User: The target is a DprA winged helix domain-containing protein from Flavobacteriia, possibly just one domain, and the binder is a nanobody.

Target: MLNPNLTAQEQSVLKAVQAEHLTSFEILKKVEDVSMILSLYNILDQLNNKGVIKSYMKQDLKYHYAA

Starting nanobody: QVQLQESGGGLVQPGSSLRLSCAASGFTFGSNGMHWVRQAPGKGPEWVSIIWAVGGETNYATSVKGRFSISRDNPSKTLYLQMNSLRPEDSAVYYCARDLYGRGGGGGGGKYFDYRGQGTQVTVSS

The two are predicted to dock like this:
Amino acid sequence: MLNPNLTAQEQSVLKAVQAEHLTSFEILKKVEDVSMILSLYNILDQLNNKGVIKSYMKQDLKYHYAA
Amino acid sequence: QVQLQESGGGLVQPGSSLRLSCAASGFTFGSNGMHWVRQAPGKGPEWVSIIWAVGGETNYATSVKGRFSISRDNPSKTLYLQMNSLRPEDSAVYYCARDLYGRGGGGGGGKYFDYRGQGTQVTVSS
């Protein structure tokens, strides 16, 4: 469980948040192989469950970043 | 307490347009992303659209993209769904919902939005 297997979409999302902390909207704009917000939410949940991303709240917005 | 009240539904013919409204109270409307979700008889809920709080950006389910437009008016605390080129398969009870994920919800719980209204019935039939 400490050795996560990432799908192609999960890899794309993780790569987007390695350089900067992003909201879900910003990620959706950057990641071409994810087009719908609910799909992105599921990917973010999976990445968080795998321990490869984390999040925090700032000014009522949730930001995601690579752990 | 969070309250959401949908209106604007009706019985219309295919190809018609309708505009749904959602009156919100009990939370800071302008700080929340908002969704439309619909449920047809005998089926599970189907996500329709989101409008984010910041910037007013939008995203749509493939089945409605190009026909439906979500918008909001923060001073009146009202969410809208403009539905054009309506089809029989758009018939459903439509609910508005507050986004939970962008406000610290989600994260393994599987719930990304919260709807509480009675909904408004849209029926598209000849």

Where do they meet?

Expert: All structures and binding effects here are computed, not measured. Numbering each chain sequentially, the target offers a hydrophobic patch (Phe25, Leu28, Met36, Ile37, Leu38), a more polar helix face (Tyr41, Asn42, Asp45) and a strand around Lys62. The binder's CDR2 and framework cover most of the patch, and CDR3 covers the rest.

User: Round one is S31Y+N59V. Binder Ser31 grazes target Asp60, while Asn59 touches target Leu28 and hydrogen-bonds to the backbone of Ser35 and Ile37. Does the variant bind more or less avidly?

Expert: Less avidly, by prediction. No reliable pose emerges, but valine cannot make those side-chain hydrogen bonds, which may contribute.

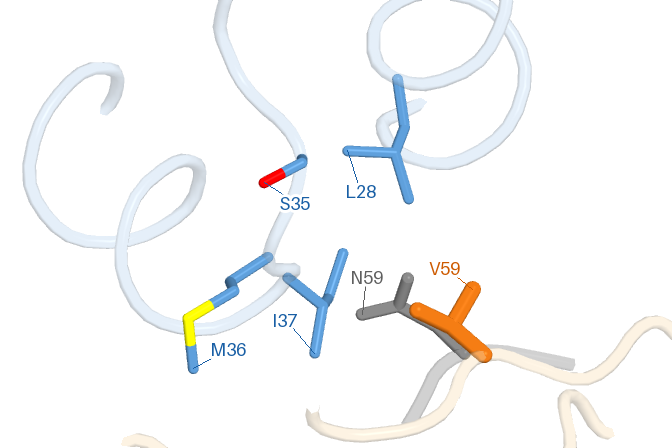
N59V is shown with the old side chain gray, the new orange, and target Leu28, Ser35, Met36 and Ile37 blue. Dashes in these pictures mark polar contacts in a single prediction; the text counts only contacts that most of the models share.

User: N59V+Y112M also replaces binder Tyr112, which lies against target Leu38, Tyr41 and Asn42 and hydrogen-bonds to Asp45. What happens to affinity?

Expert: Predicted affinity falls sharply. The pose is uncertain; two polar anchors may be lost together.

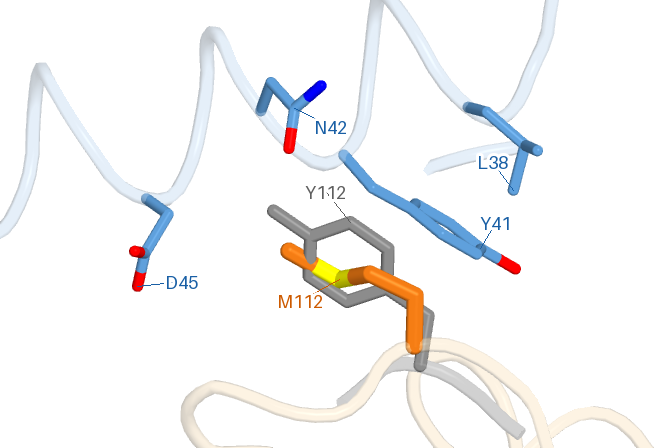
Y112M appears with target Leu38, Tyr41, Asn42 and Asp45.

User: Binder Trp52 covers target Phe25 and Ile37. Binder Tyr101 touches target Tyr41, Leu44, Lys62 and His64 and hydrogen-bonds to Asp45. What is expected of W52Y+Y101M?

Expert: It is expected to diminish binding. There is no dependable pose, though losing aromatic surface could loosen packing.

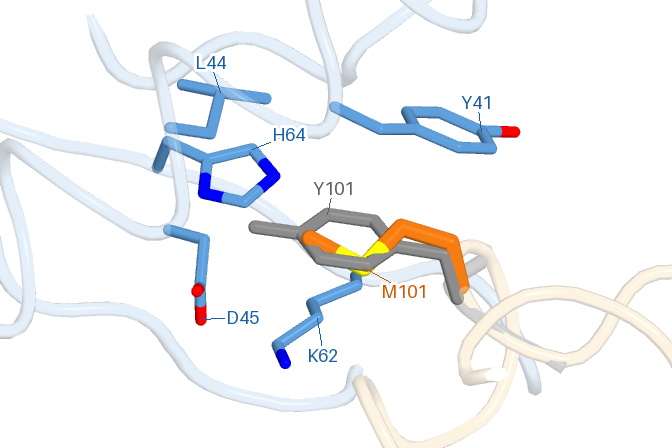
Y101M appears with target Tyr41, Leu44 and Asp45.

User: Binder Asp99 hydrogen-bonds to target Tyr41, and the Gly105 backbone to target Lys62. Summarise the consequence of D99V+G105E.

Expert: Greatly reduced predicted binding, with no trustworthy pose. Losing aspartate's hydrogen bond or glycine's flexibility might be responsible.

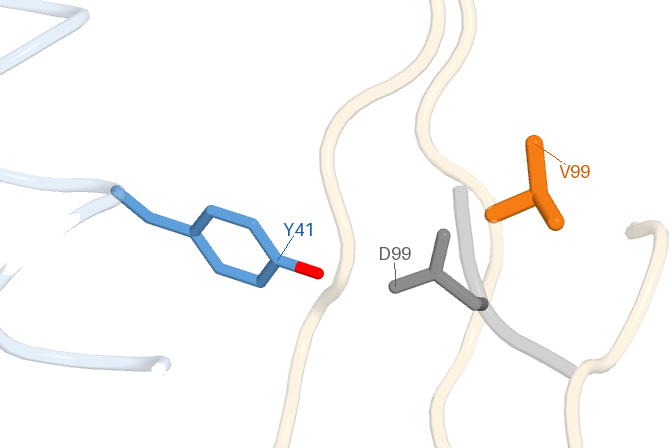
D99V appears beside target Tyr41.

User: Binder Ile50 rests on target Ile37, and Glu57 on target Phe25. Does I50S+E57A bind more or less avidly?

Expert: Less avidly, in the model. Alanine still meets Phe25, but serine hardly reaches Ile37, suggesting lost hydrophobic cover.

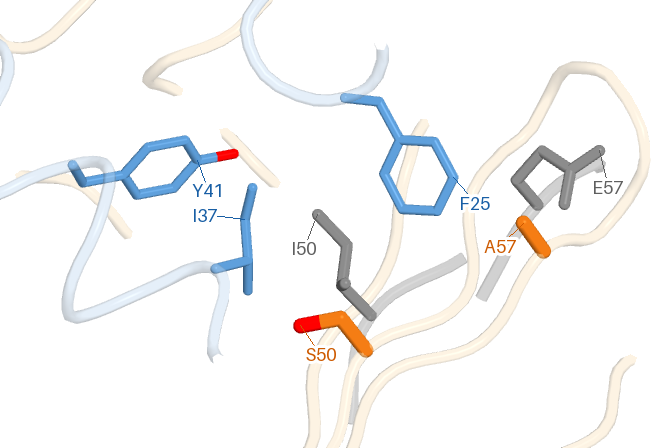
I50S+E57A appears with target Phe25 and Ile37.

User: Y101F+R103G removes the hydroxyl bonded to target Asp45 and an arginine brushing target Met57 and Asp60. What does it do to affinity?

Expert: It leaves predicted affinity about unchanged, so the starting design stays. Phenylalanine keeps the ring contacts, binder Glu57 gains a salt bridge to target Lys29, and binder Gly105 loses its hydrogen bond. The hydroxyl seems dispensable, unless other changes compensate.

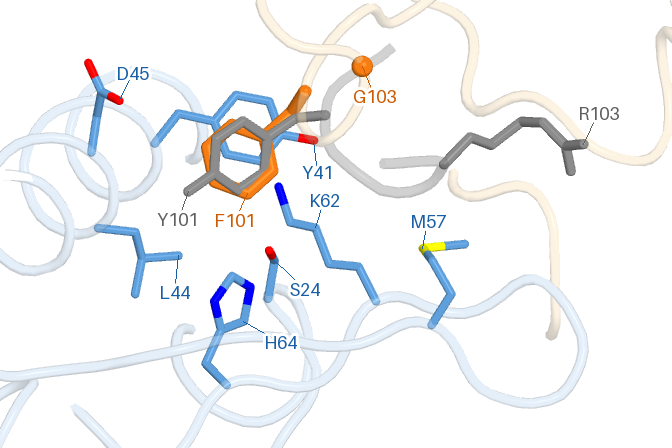
Y101F+R103G appears with target Tyr41, Asp45 and Met57.

User: Binder Gly33 has no stable contact, and Gly102 skims target Tyr41, Met57, Asp60 and Lys62. What should G33A+G102L do?

Expert: It is expected to enhance binding, and becomes the best design so far. Binder Leu102 packs against target Tyr41 and pairs backbone to backbone with Lys62, which also trades a hydrogen bond with binder Gly105 for one with Tyr101. The alanine makes no lasting contact, but either replacement might steady the loops.

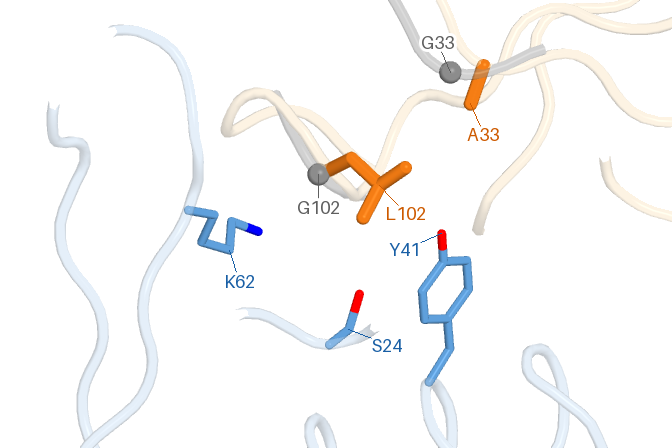
G33A+G102L appears with target Ser24, Tyr41 and Lys62.

User: On that design, N59L+L102F replaces the new leucine and the asparagine bonded to target Ser35 and Ile37. Summarise the effect.

Expert: Much weaker predicted binding, without a reliable pose. Leucine lacks asparagine's amide, and phenylalanine may crowd the site.

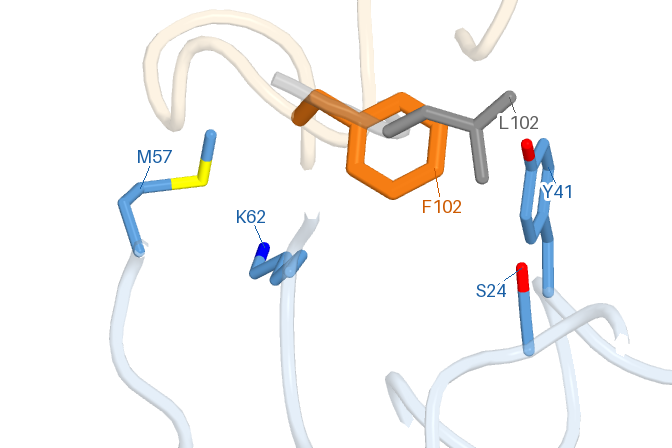
L102F appears with target Tyr41, Met57 and Lys62.

User: Binder Ile50 touches target Ile37, and Tyr101 meets target Tyr41, Leu44, Lys62 and His64. Does I50R+Y101Q bind more or less avidly?

Expert: Far less avidly, by prediction. The pose is unresolved; a charge against the hydrophobic patch and a missing ring are both plausible costs.

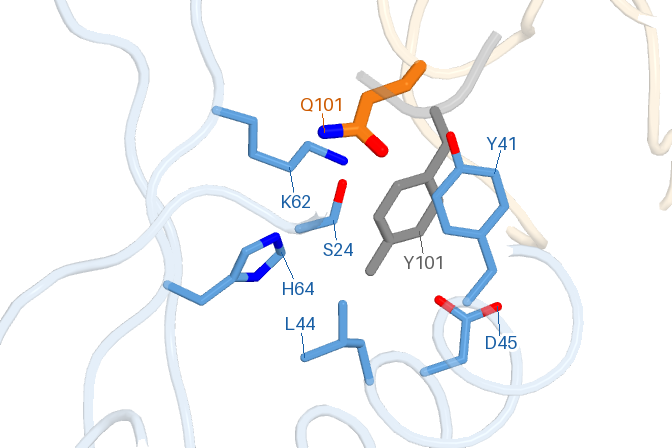
Y101Q is laid onto the earlier pose, near target Tyr41, Leu44 and His64.

User: N59V+G105Y replaces the backbone-binding asparagine and binder Gly105, now without a steady partner. What happens to affinity?

Expert: Computed affinity drops steeply. Valine touches target Leu28 but loses both hydrogen bonds, the likely problem. The new tyrosine finds no stable contact, and binder Tyr112 loses packing against target Leu38 and Asp45.

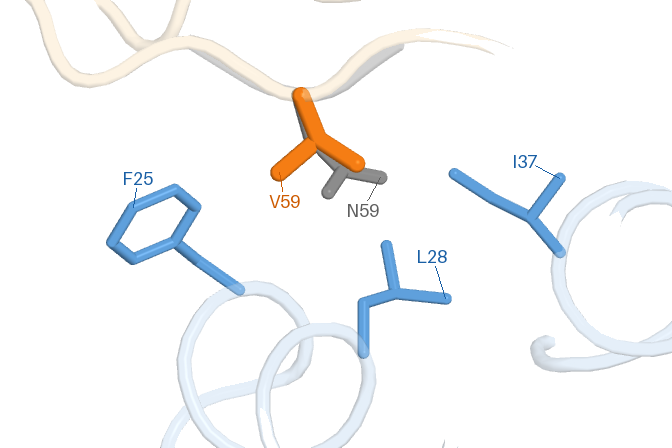
N59V appears with target Phe25, Leu28 and Ile37, the old binder laid onto the new pose.

User: Binder Glu57 leans on target Phe25, while the binder's Lys111 has no regular contact. What is expected of E57V+K111H?

Expert: It is expected to diminish binding. Valine keeps Phe25 and histidine stays unengaged, so the contacts do not explain it.

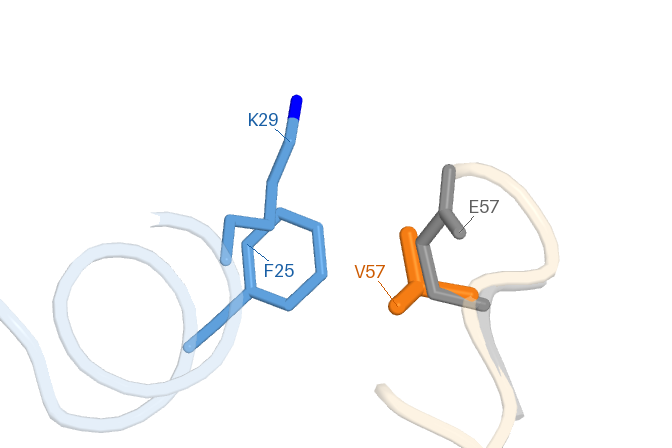
E57V appears with target Phe25 and Lys29.

User: Summarise N59Y+L102V, which replaces residues bonded to the target backbone at Ser35, Ile37 and Lys62.

Expert: Strongly reduced binding is predicted. Valine preserves leucine's contacts, tyrosine packs against target Phe25 and Leu28, and binder Glu57 gains a salt bridge to target Lys29. These gains apparently cannot replace asparagine's hydrogen bonds.

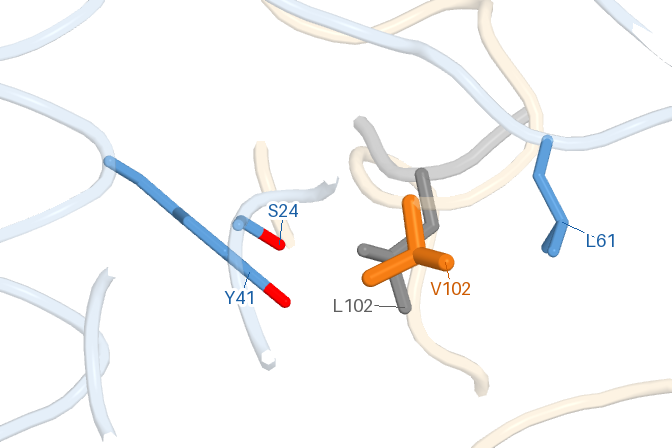
L102V appears with target Ser24, Tyr41 and Leu61.

User: I50W+D99Y changes the residues touching target Ile37 and bonding to target Tyr41. Does it bind more or less avidly?

Expert: Far less avidly, in the model. No pose is dependable, but two bulky rings may not fit there.

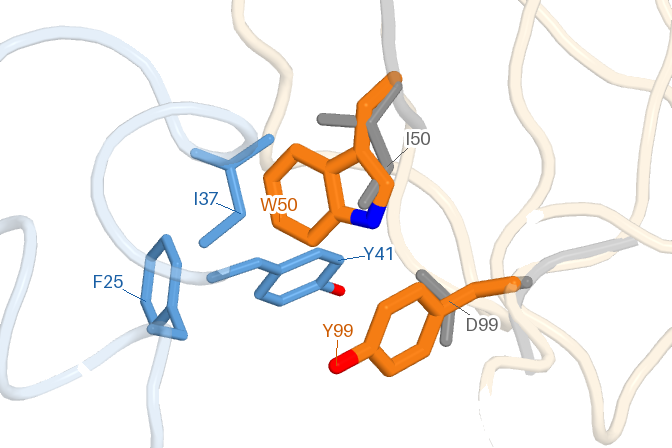
I50W+D99Y is laid onto the earlier pose, near target Phe25, Ile37 and Tyr41.

User: Binder Asn32 lacks a steady contact, and Gly104 grazes target Met57 and Lys62. What does N32E+G104R do to affinity?

Expert: It raises predicted affinity, and both replacements carry forward. Glutamate stays unengaged and arginine only brushes Met57, so the effect may be indirect. Binder Trp52, Leu102 and Gly106 gain contacts with target Leu28, Leu61 and Lys62 respectively, while binder Tyr112 loses packing against target Asn42.

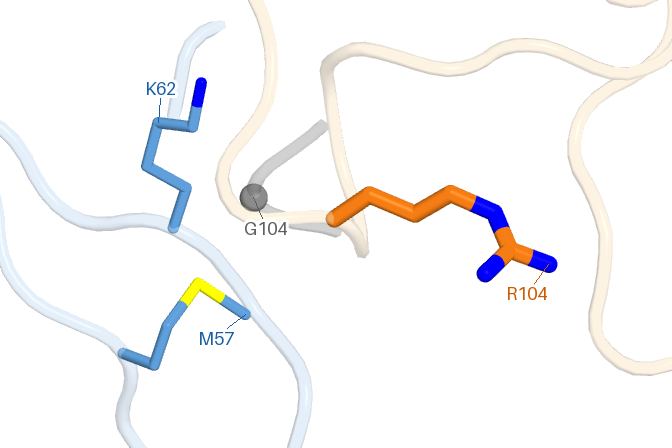
G104R appears with target Met57 and Lys62.

User: Binder Leu102 now meets target Leu61 and Lys62. Binder Tyr112 touches target Leu38 and Tyr41 and hydrogen-bonds to Asn42 and Asp45. What should L102M+Y112R do?

Expert: It is expected to enhance binding, and becomes the best design so far. Arginine keeps those partners and forms a salt bridge with Asp45; methionine keeps the Lys62 backbone bond. Charge pairing plausibly helps, though neither replacement is tested alone.

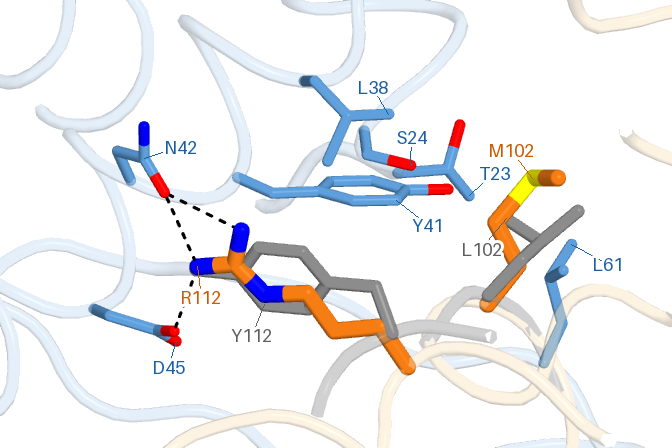
L102M+Y112R appears with target Asn42, Asp45 and Leu61.

User: Summarise M102G+R112Y, which returns those partners of target Lys62 and Asp45 to their starting identities.

Expert: Greatly reduced predicted binding. Glycine loses the backbone pairing, tyrosine offers hydrogen bonds but no salt bridge, and binder Tyr101 releases target Asp45. A looser loop and the lost charge may both matter.

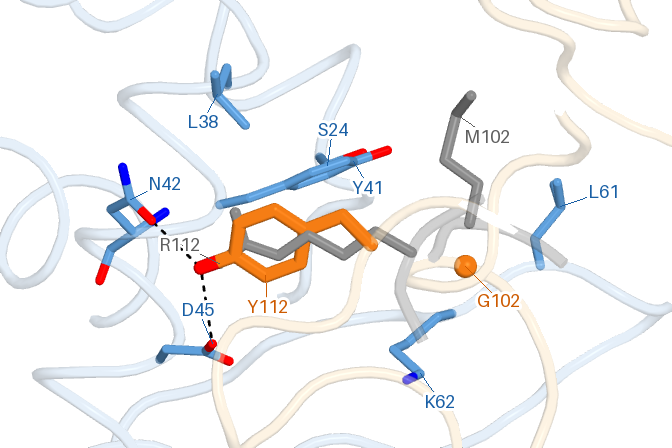
M102G+R112Y appears with target Tyr41, Asp45 and Lys62.

User: Binder Asn59 still bonds to target Ser35 and Ile37 and now touches Met36; binder Arg103 rests on target Asp60 and Leu61. Does N59S+R103F bind more or less avidly?

Expert: Far less avidly, by prediction. Serine only grazes target Leu28 and Ser35, probably too short to make the bonds. Phenylalanine keeps just Leu61.

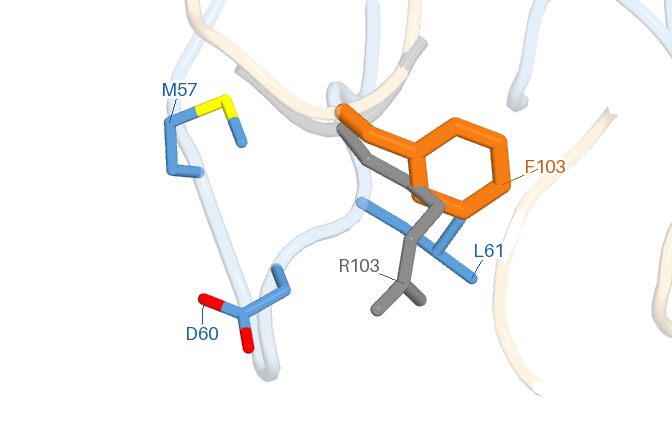
R103F appears with target Met57, Asp60 and Leu61.

User: Binder Gly105 skims target Met57 and Lys62, and Gly107 skims target Asp45. What does G105D+G107K do to affinity?

Expert: It lowers predicted affinity. Neither side chain finds a firm partner. Binder Gly106 and Gly108 lose backbone bonds to target Lys62 and Asp45, although binder Arg104 gains one to Lys62. The loop's shape may depend on glycine here.

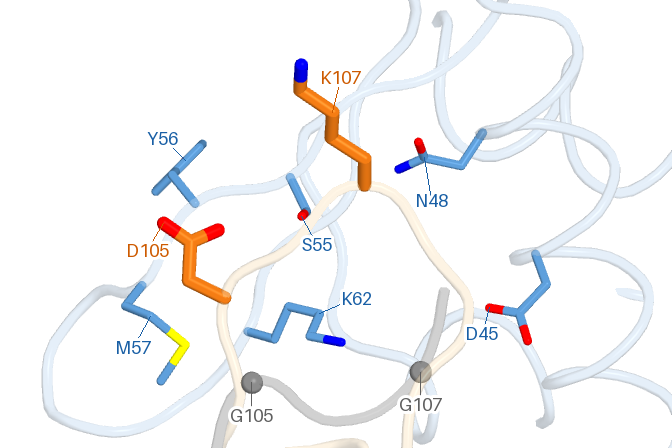
G105D+G107K appears with target Asp45, Met57 and Lys62.

User: Which design is best overall?

Expert: The one carrying N32E+G33A+G102M+G104R+Y112R, with a confidently modelled interface and far better predicted binding than the start.

Its sequence: QVQLQESGGGLVQPGSSLRLSCAASGFTFGSEAMHWVRQAPGKGPEWVSIIWAVGGETNYATSVKGRFSISRDNPSKTLYLQMNSLRPEDSAVYYCARDLYMRRGGGGGGKRFDYRGQGTQVTVSS

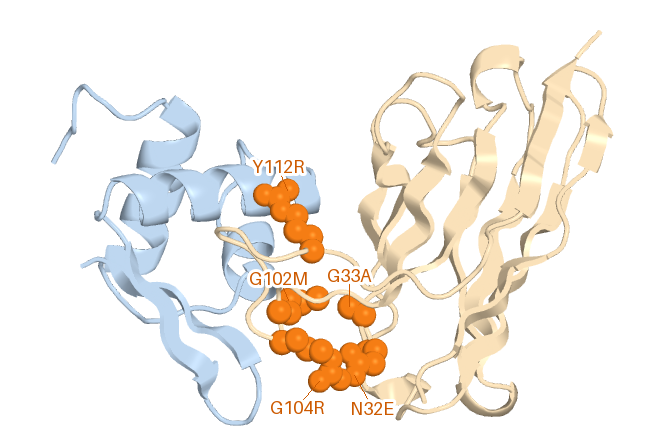
The final complex shows the target pale blue, the binder pale orange and the changed side chains as orange spheres.

User: What does this target want from a binder?

Expert: The predictions favor hydrophobic cover from binder Trp47, Ile50, Trp52 and Phe113 over the patch around target Phe25, Ile37 and Leu38, with binder Asn59 bonding to the neighbouring target backbone. Every variant replacing that asparagine fares worse, though each carries a second replacement.

In the binder's CDR3, they favor Asp99 facing target Tyr41, an aromatic ring at 101, and arginine at 112 beside target Asp45. Leucine or methionine at binder position 102 suits backbone pairing with target Lys62.

They argue against shrinking, charging or enlarging binder Ile50, restoring glycine at 102, and adding side chains to binder Gly105 and Gly107, all inferences from paired replacements.